# A helical minibinder against a RelE/ParE family toxin

This site on a type II toxin-antitoxin system RelE/ParE family toxin from Thermaceae poses a mixed chemical problem. Tryptophans and aliphatic side chains lie among acidic and basic ones, so a binder must cover greasy surface right beside groups that are costly to strip of water.

Target sequence: MAANYQVLLYEDAKGRSQIKSWLEELKQTNPSLYAKARWMLKELLPTIGPDLKEPWAKHIEGPVWELRHRSGIRIYYWRQEKTVFVAAAGEVKQRDKADRELIDYALRAYTELNSED

Starting binder, 83 residues: PSRLVQAIEQLYEKAGRLAAMFDNELLKRLMKKAKIAFAAVLALDAIPEKSEKEEKELAAYIDLMLQTLDDIFVEVDAEEQKQ

Structure prediction before any mutation:
């Protein structure tokens, strides 16, 4: 079945990607969490899209939203186009604090991708 | 049904197709749980002009449904990794 939305993983101009590196690390160190992250990125977000609500999605700042999972997974994303999302950063939270560094990373990624030439 | 419930139905149908590929008792139990949860979602979603209580109940069943789908897709991934 075709998904209702496309989810792309962010890369900077040099091809570096926090989200891709984080997923590769999860695959090696915690396959169970990796499977959950894959479900969130490949099934949950692409199918439900902007209709996702708390507790599964929360607006954070500006264009940046957070996918949330009970396991502690947090994925920072934004809606790039009507049917396109970009996921820029992911983490497994160990405390109930927002990760300012990853939120700022996602905000910078958004700005970079949407810069005028 | 609402746009959200239609999307959940798409996930439910895909979960069913994937789960059927494996002889896995946990998947059978999870699919049974998903079927019951989705029936509740459909019934509540169909109520016109829902009360606040009915809206909260619908939200709770949607959360249960999505948690069950999460469990199914994770278990399917584990089955696929056995190769």
């Amino acid at each position: 079945m075709a998904a209702n939305y496309q989810v792309l993983l962010y890369e900077d101009a040099k091809g570096r990607s926090q989200i891709k590196s984080w997923l590769e690390e999860l695959k090696q160190t915690n396959p169970s969490l990796y499977a959950k992250a894959r479900w969130m990125l490949k099934e949950l977000l692409p199918t439900i899209g902007p209709d996702l609500k708390e507790p599964w999605a929360k607006h954070i700042e500006g264009p940046v939203w957070e996918l949330r999972h009970r396991s502690g997974i947090r994925i920072y994303y934004w809606r790039q186009e009507k049917t396109v999302f970009v996921a820029a950063a992911g983490e497994v939270k160990q405390r109930d604090k927002a990760d300012r560094e990853l939120i700022d990373y996602a905000l910078r990624a958004y700005t970079e991708l949407n810069s005028e030439d | 049904p609402s746009r959200l419930v239609q999307a959940i139905e798409q996930l439910y149908e895909k979960a069913g197709r994937l789960a059927a590929m494996f002889d896995n008792e946990l998947l059978k139990r999870l699919m049974k749980k998903a079927k019951i949860a989705f029936a509740a979602v459909l019934a509540l979603d169909a109520i016109p002009e829902k009360s606040e209580k009915e809206e909260k109940e619908l939200a709770a069943y949607i959360d249960l449904m999505l948690q069950t789908l999460d469990d199914i897709f994770v278990e399917v991934d584990a089955e696929e990794q056995k190769q």

All structures and binding effects described here are computed predictions, not measurements. Mutations are always in the binder, and the toxin's residues are marked "target". Each variant is built from, and compared with, the working design, meaning the best so far.

## Around target I48 and W56

The first variant combines E13D, at a helix 1 position without steady target contact, and L66R, at a helix 3 leucine resting against target I48 and W56. It comes out far behind in the prediction. R66 keeps only target W56, and a charge probably suits this nonpolar spot poorly.

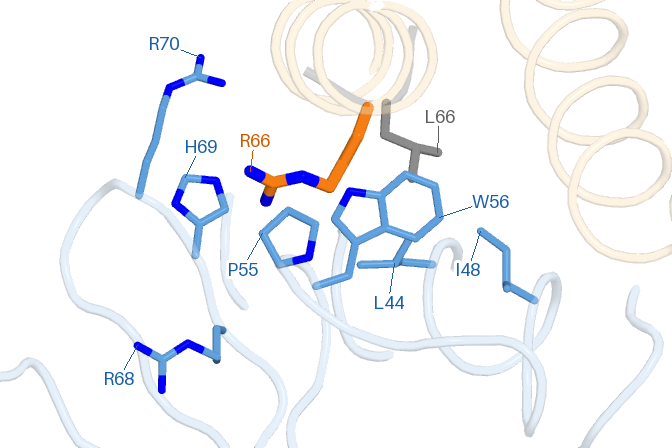
L66R near target I48, P55 and W56, with the old side chain gray, the new one orange and target residues blue. Throughout, dashed lines are the polar contacts of just the one model drawn; the text goes by what most predictions agree on, which may be fewer bonds.

L66A shortens the same leucine, while K14F replaces a helix 1 lysine that forms a salt bridge with target E43. Predicted affinity is much lower. The binder cannot be placed reliably, plausibly because it gives up both a charge pair and nonpolar bulk.

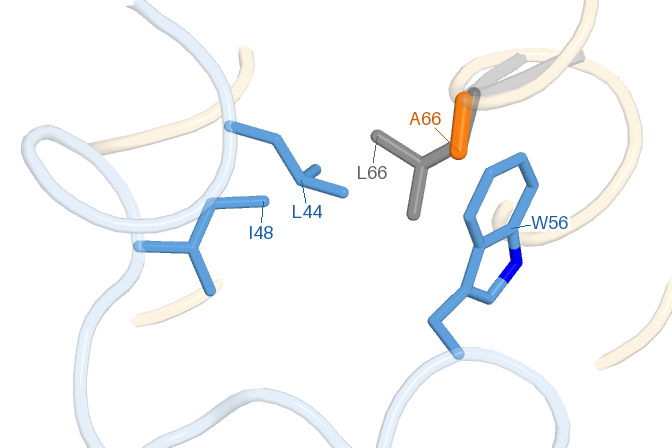
L66A, laid onto the earlier design's pose, with target L44, I48 and W56.

L4H, A7F and K14Y put rings along helix 1, where L4 touches target I48 and D51, A7 meets target T47 and I48, and K14 pairs with target E43. The set is far inferior by the score. H4 leaves target I48, F7 trades target T47 for N4, and Y14 still touches target E43 but cannot form the salt bridge. The rings may keep the helix from seating closely.

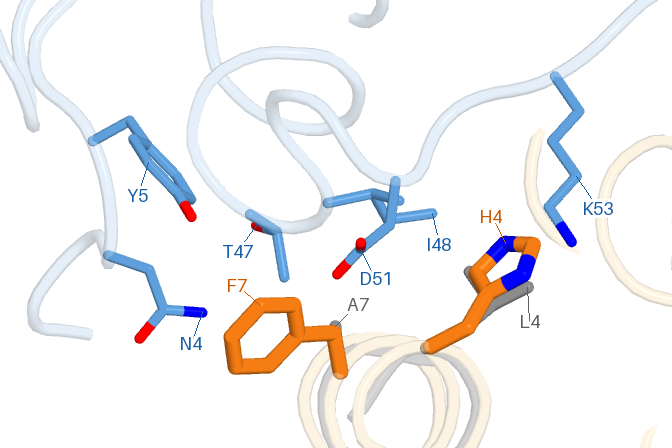
A7F and L4H beside target N4, T47, I48, D51 and K53.

## Along target T47 and the H69 loop

Q10H changes a helix 1 glutamine that hydrogen-bonds to target N4 and touches target T47; V74W enlarges a helix 3 valine lying against target A35 and K36. The pair is predicted to be harmful. W74 reaches target S32 and H69, but H10 only grazes target T47. Contacts lost elsewhere, including those of L11 with target W39 and Q67 with target W56, may outweigh the gains.

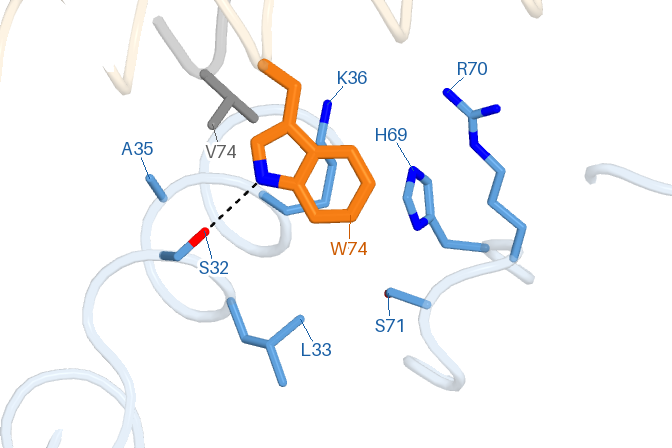
V74W among target S32, A35, K36 and H69.

L11V trims a helix 1 leucine set among target W39, E43, T47 and I48. With it, Q67I replaces a helix 3 glutamine that touches target W56 and hydrogen-bonds to target R70. Predicted affinity is lower. V11 falls short of target E43 and I67 cannot make the hydrogen bond, so either could be responsible.

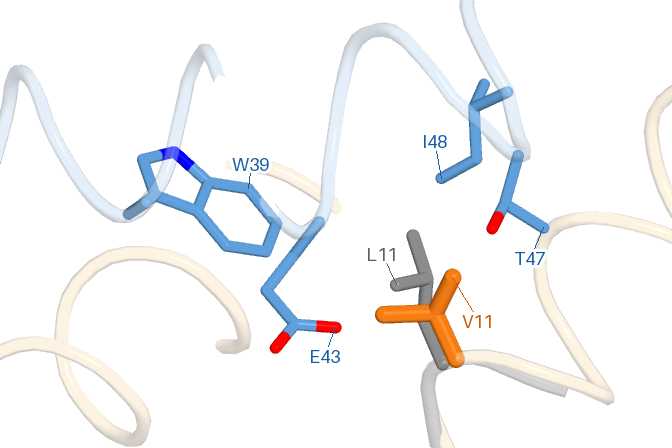
L11V facing target W39, E43, T47 and I48.

A7G removes the methyl group beside target T47 and I48, and D70I replaces a helix 3 aspartate that lies against target W39 and hydrogen-bonds to target H69. This variant comes out ahead in the prediction, and both mutations enter the working design. G7 makes little contact, while I70 touches target K36, W39 and H69, and Q67 takes over hydrogen bonding to that histidine. Exchanging a partly buried charge for hydrocarbon is the likely benefit, though neither mutation is tested alone.

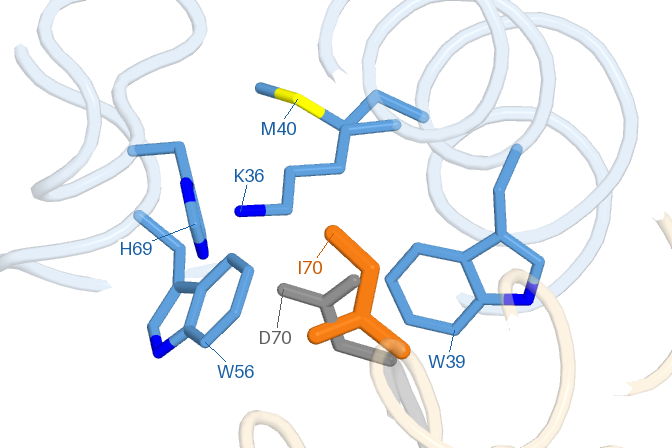
D70I with target K36, W39, M40, W56 and H69.

G7L, L11S and K14N rework helix 1, where G7 skims target T47 and I48, L11 contacts both plus target E43, and K14 supplies its salt bridge. The combination is predicted to be very harmful. No dependable binding arrangement emerges, perhaps because the leucine's packing and the charge pair disappear together.

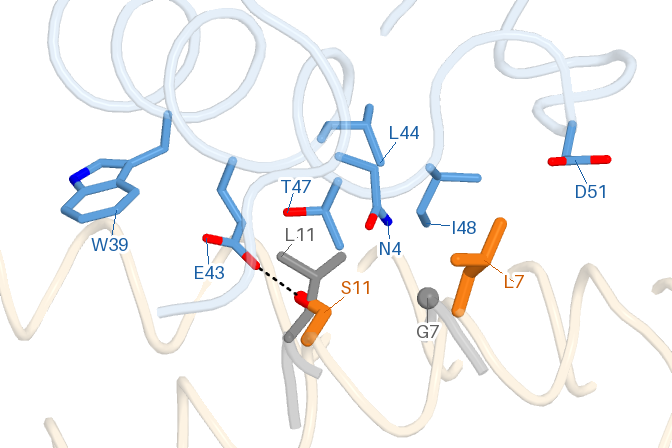
L11S and G7L near target W39, E43, T47 and I48.

L69Y and I70Y alter helix 3 neighbors that both touch target W39, with I70 also meeting target K36 and H69. By the score, the result is far inferior. Y69 hardly reaches the tryptophan, and both Y70 and Q67 lose their links to target H69, suggesting that the rings are too bulky here.

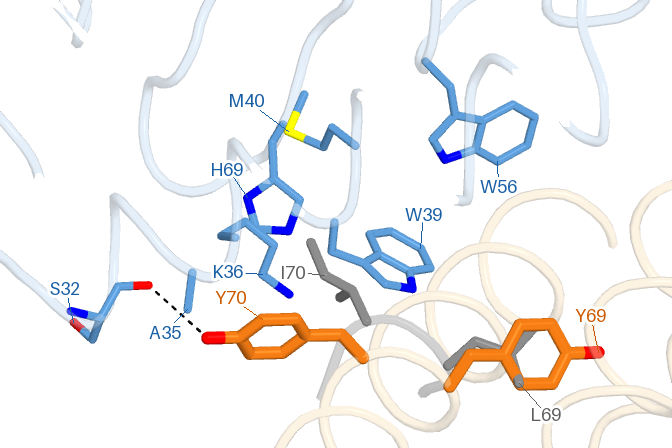
I70Y and L69Y beside target K36, W39 and H69.

## Helix 3 and the surface around target W39

D63Y replaces an aspartate with a hydrogen bond to target W56 and a salt bridge to target R70; D77P changes one touching target A35. Predicted affinity is much lower. The complex has no trustworthy placement. Lost polar bonds and a proline disturbing helix 3 are both plausible causes.

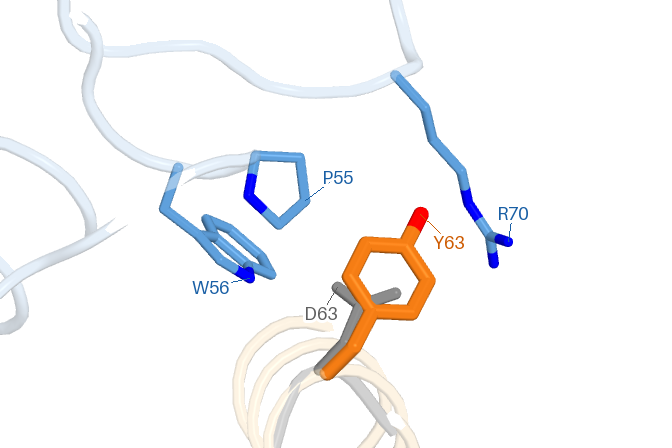
D63Y next to target P55, W56 and R70.

L11M, L69F and D77E change residues that contact, respectively, target E43, T47 and I48, target W39, and target A35. The variant comes out behind in the prediction. M11 adds target W39 and L44, F69 keeps target W39, and E77 pairs with target R38, while F73 loses target E43. These mostly richer contacts do not explain the result.

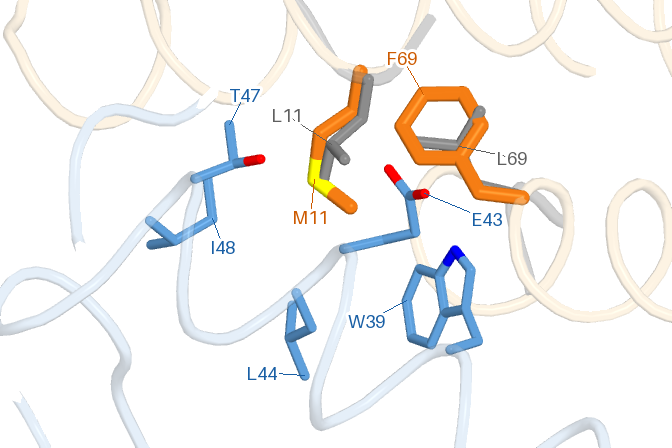
L11M and L69F with target W39, E43, L44, T47 and I48.

L4Q, Q67I and F73Y come together. Beforehand, L4 touches target I48 and D51, Q67 hydrogen-bonds to target H69 and R70, and F73 lies against target W39 and E43. The set is inferior by the score. Y73 keeps its partners, but Q4 makes only glancing contacts and I67 touches target W56 without hydrogen bonds, so the cost probably arises at position 4 or 67.

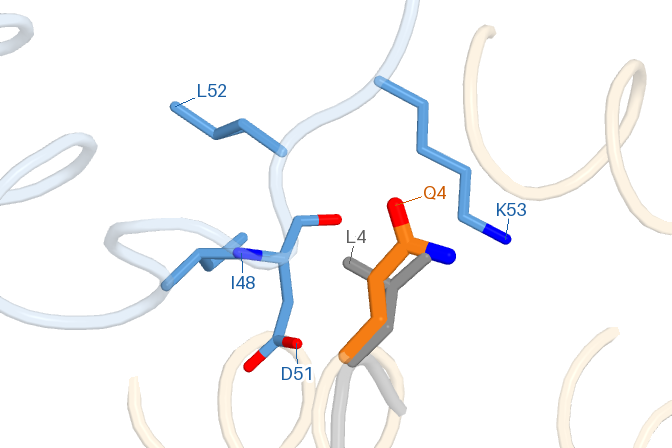
L4Q near target I48, D51, L52 and K53.

Q10Y replaces the glutamine at target N4 and T47, and F73V shrinks the side chain at target W39 and E43. The pair is predicted to be harmless, about level with the working design, and is not carried forward. Y10 contacts target M1, A2 and T47, V73 retains target W39, and I70 gains target M40 and W56. Gains and losses may cancel.

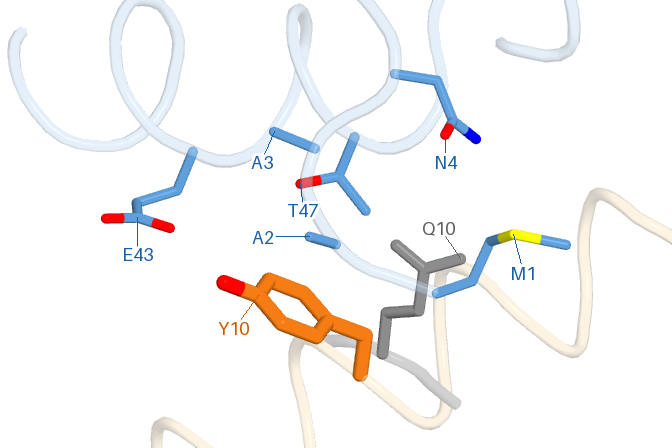
Q10Y beside target M1, A2, N4 and T47.

## The target K53 rim and the patch around target M40

A37V in helix 2 and I62E in helix 3 change residues with no lasting target contact. Predicted affinity is higher, and the working design takes both. V37 stays out of the interface, whereas E62 forms a salt bridge with target K53. That new charge pair is the likelier contributor, although it is not isolated.

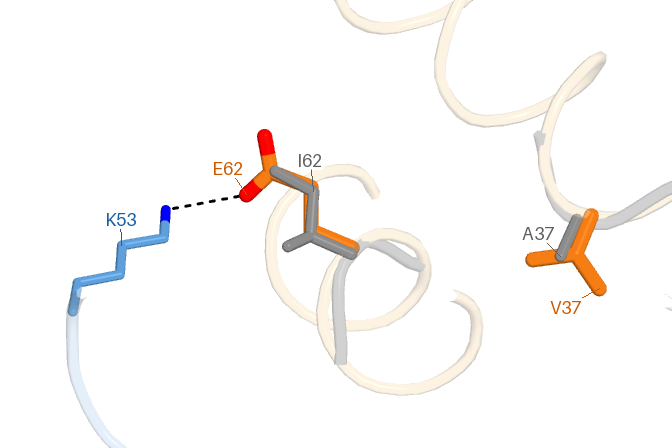
I62E and A37V, shown with target K53.

S2T in a loop and I36P in helix 2, neither at a steady contact, accompany I70M, at the isoleucine touching target K36, W39 and H69. This variant is superior by the score, and all three are kept. T2 and P36 remain out of contact, while M70 holds the old partners and adds target M40 and W56; L66 also gains target L44. The long, flexible methionine probably fills the space better, though the other mutations may contribute.

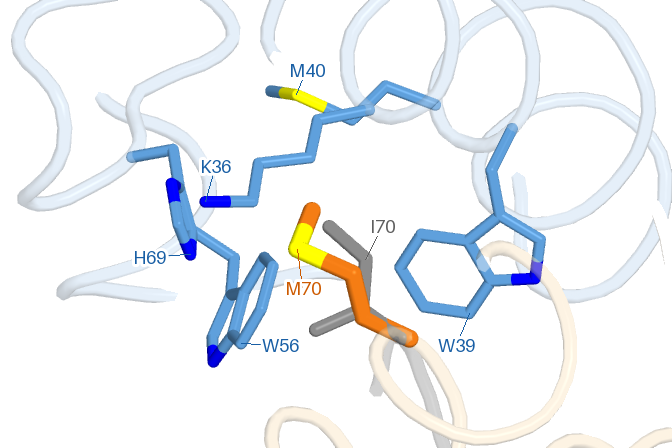
I70M among target K36, W39, M40, W56 and H69.

M70Q puts an amide in place of that methionine, and F73L replaces the ring against target W39 and E43. Together they are predicted to be harmful. Q70 hydrogen-bonds to target H69 but loses target K36, M40 and W56, and L73 keeps only target W39. Since an earlier variant tolerates valine at 73, polarity at 70 is the stronger suspect.

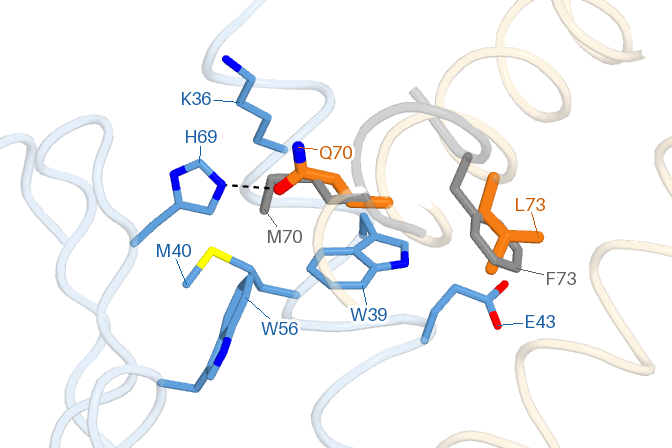
M70Q and F73L with target K36, W39, M40, E43, W56 and H69.

## From target E43 across to target W56

L11H, E62Y and Q67Y replace the leucine at target E43, T47 and I48, the glutamate paired with target K53, and the glutamine bonded to target H69. The variant comes out far behind in the prediction. H11 hydrogen-bonds to target W39 but leaves target I48, and neither tyrosine keeps its predecessor's polar bond. The damage is probably spread over both helices.

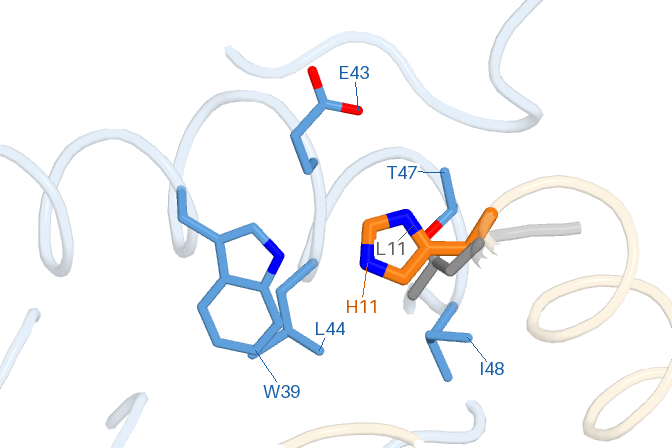
L11H facing target W39, E43, L44, T47 and I48.

Q10Y, at the glutamine contacting target N4 and T47, now accompanies L11R, at the leucine against target E43, T47 and I48. Predicted affinity is far lower. Y10 shifts to target M1 and A2. R11 bonds to target E43 and T47 but loses target I48, and K14 no longer rests against target E43. As Q10Y is tolerated alongside F73V, the arginine is the likely liability, its polar bonds a poor substitute for nonpolar fit.

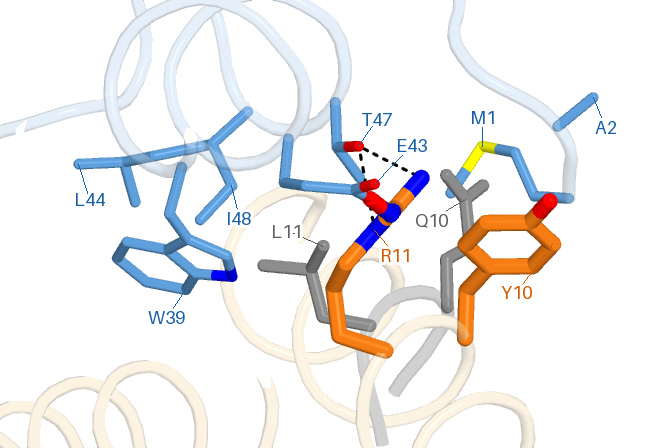
L11R and Q10Y near target M1, A2, E43, T47 and I48.

E62T, D63N and M70H alter the partner of target K53, the aspartate at target P55 and W56, and the methionine spanning target K36, W39, M40, W56 and H69. The set is inferior by the score. T62 loses the salt bridge, N63 keeps the hydrogen bond to target W56, and H70 bonds to target H69 but misses target M40 and W56. Both the lost charge pair and the reduced packing may matter.

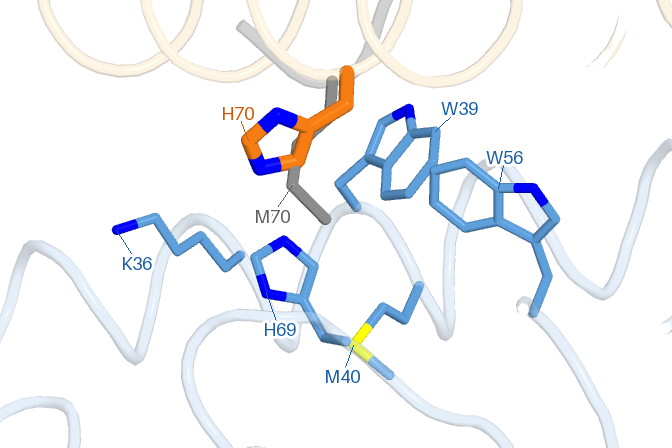
M70H with target K36, W39, M40, W56 and H69.

L66A shortens the leucine now against target L44 and W56, and L69P replaces one that only brushes target W39. The pair is predicted to be very harmful. The binder finds no reliable position, consistent with a gap at 66 and a proline disrupting helix 3.

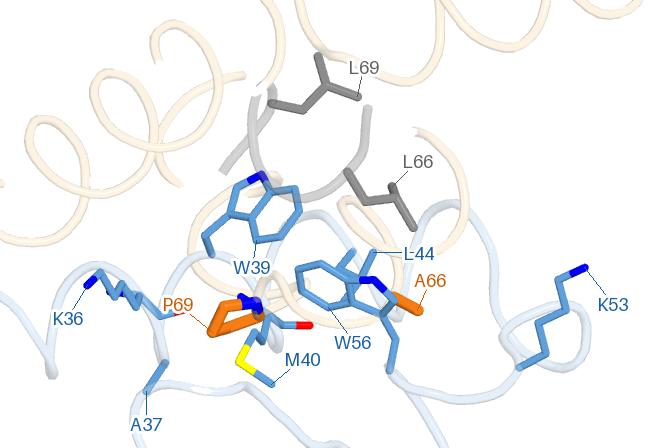
L66A and L69P, laid onto the earlier design's pose, with target W39, L44 and W56.

## The whole interface

The best design overall carries S2T, A7G, I36P, A37V, I62E and D70M, and its predicted affinity is far higher than the starting binder's. Its interface is modelled with confidence.

Final sequence: PTRLVQGIEQLYEKAGRLAAMFDNELLKRLMKKAKPVFAAVLALDAIPEKSEKEEKELAAYEDLMLQTLMDIFVEVDAEEQKQ

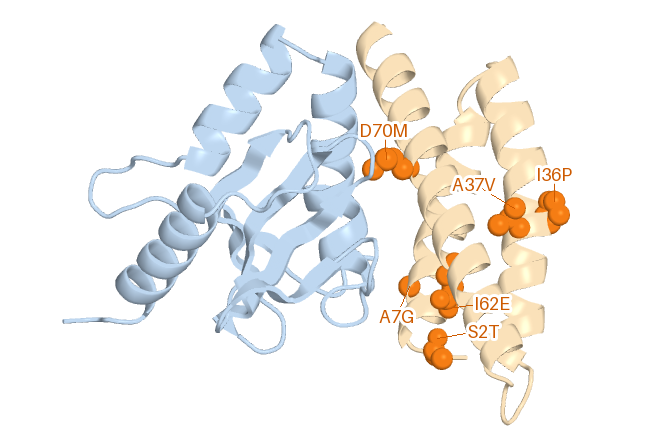
The final complex, with the target pale blue, the binder pale orange and side chains that differ from the start as orange spheres.

Because every variant combines mutations, preferences at single positions are inferences. The predictions favor a nonpolar center built from helices 1 and 3: leucines at 4 and 11 against target I48, leucine at 66 against target L44 and W56, and a flexible hydrophobic side chain at 70, preferably methionine, reaching target W39, M40 and W56. Around it they favor matched polar partners: K14 for target E43, E62 for target K53, D63 for target W56, Q67 for target H69 and D77 for target R38. Position 7 fares best when small, while 10 and 73 appear to allow some change.

The predictions disfavor charged or polar side chains at 11, 66 and 70, even ones that add a hydrogen bond. They also argue against shortening the central leucines, placing bulky rings at 7, 69, 70 or 74, and putting proline in helix 3.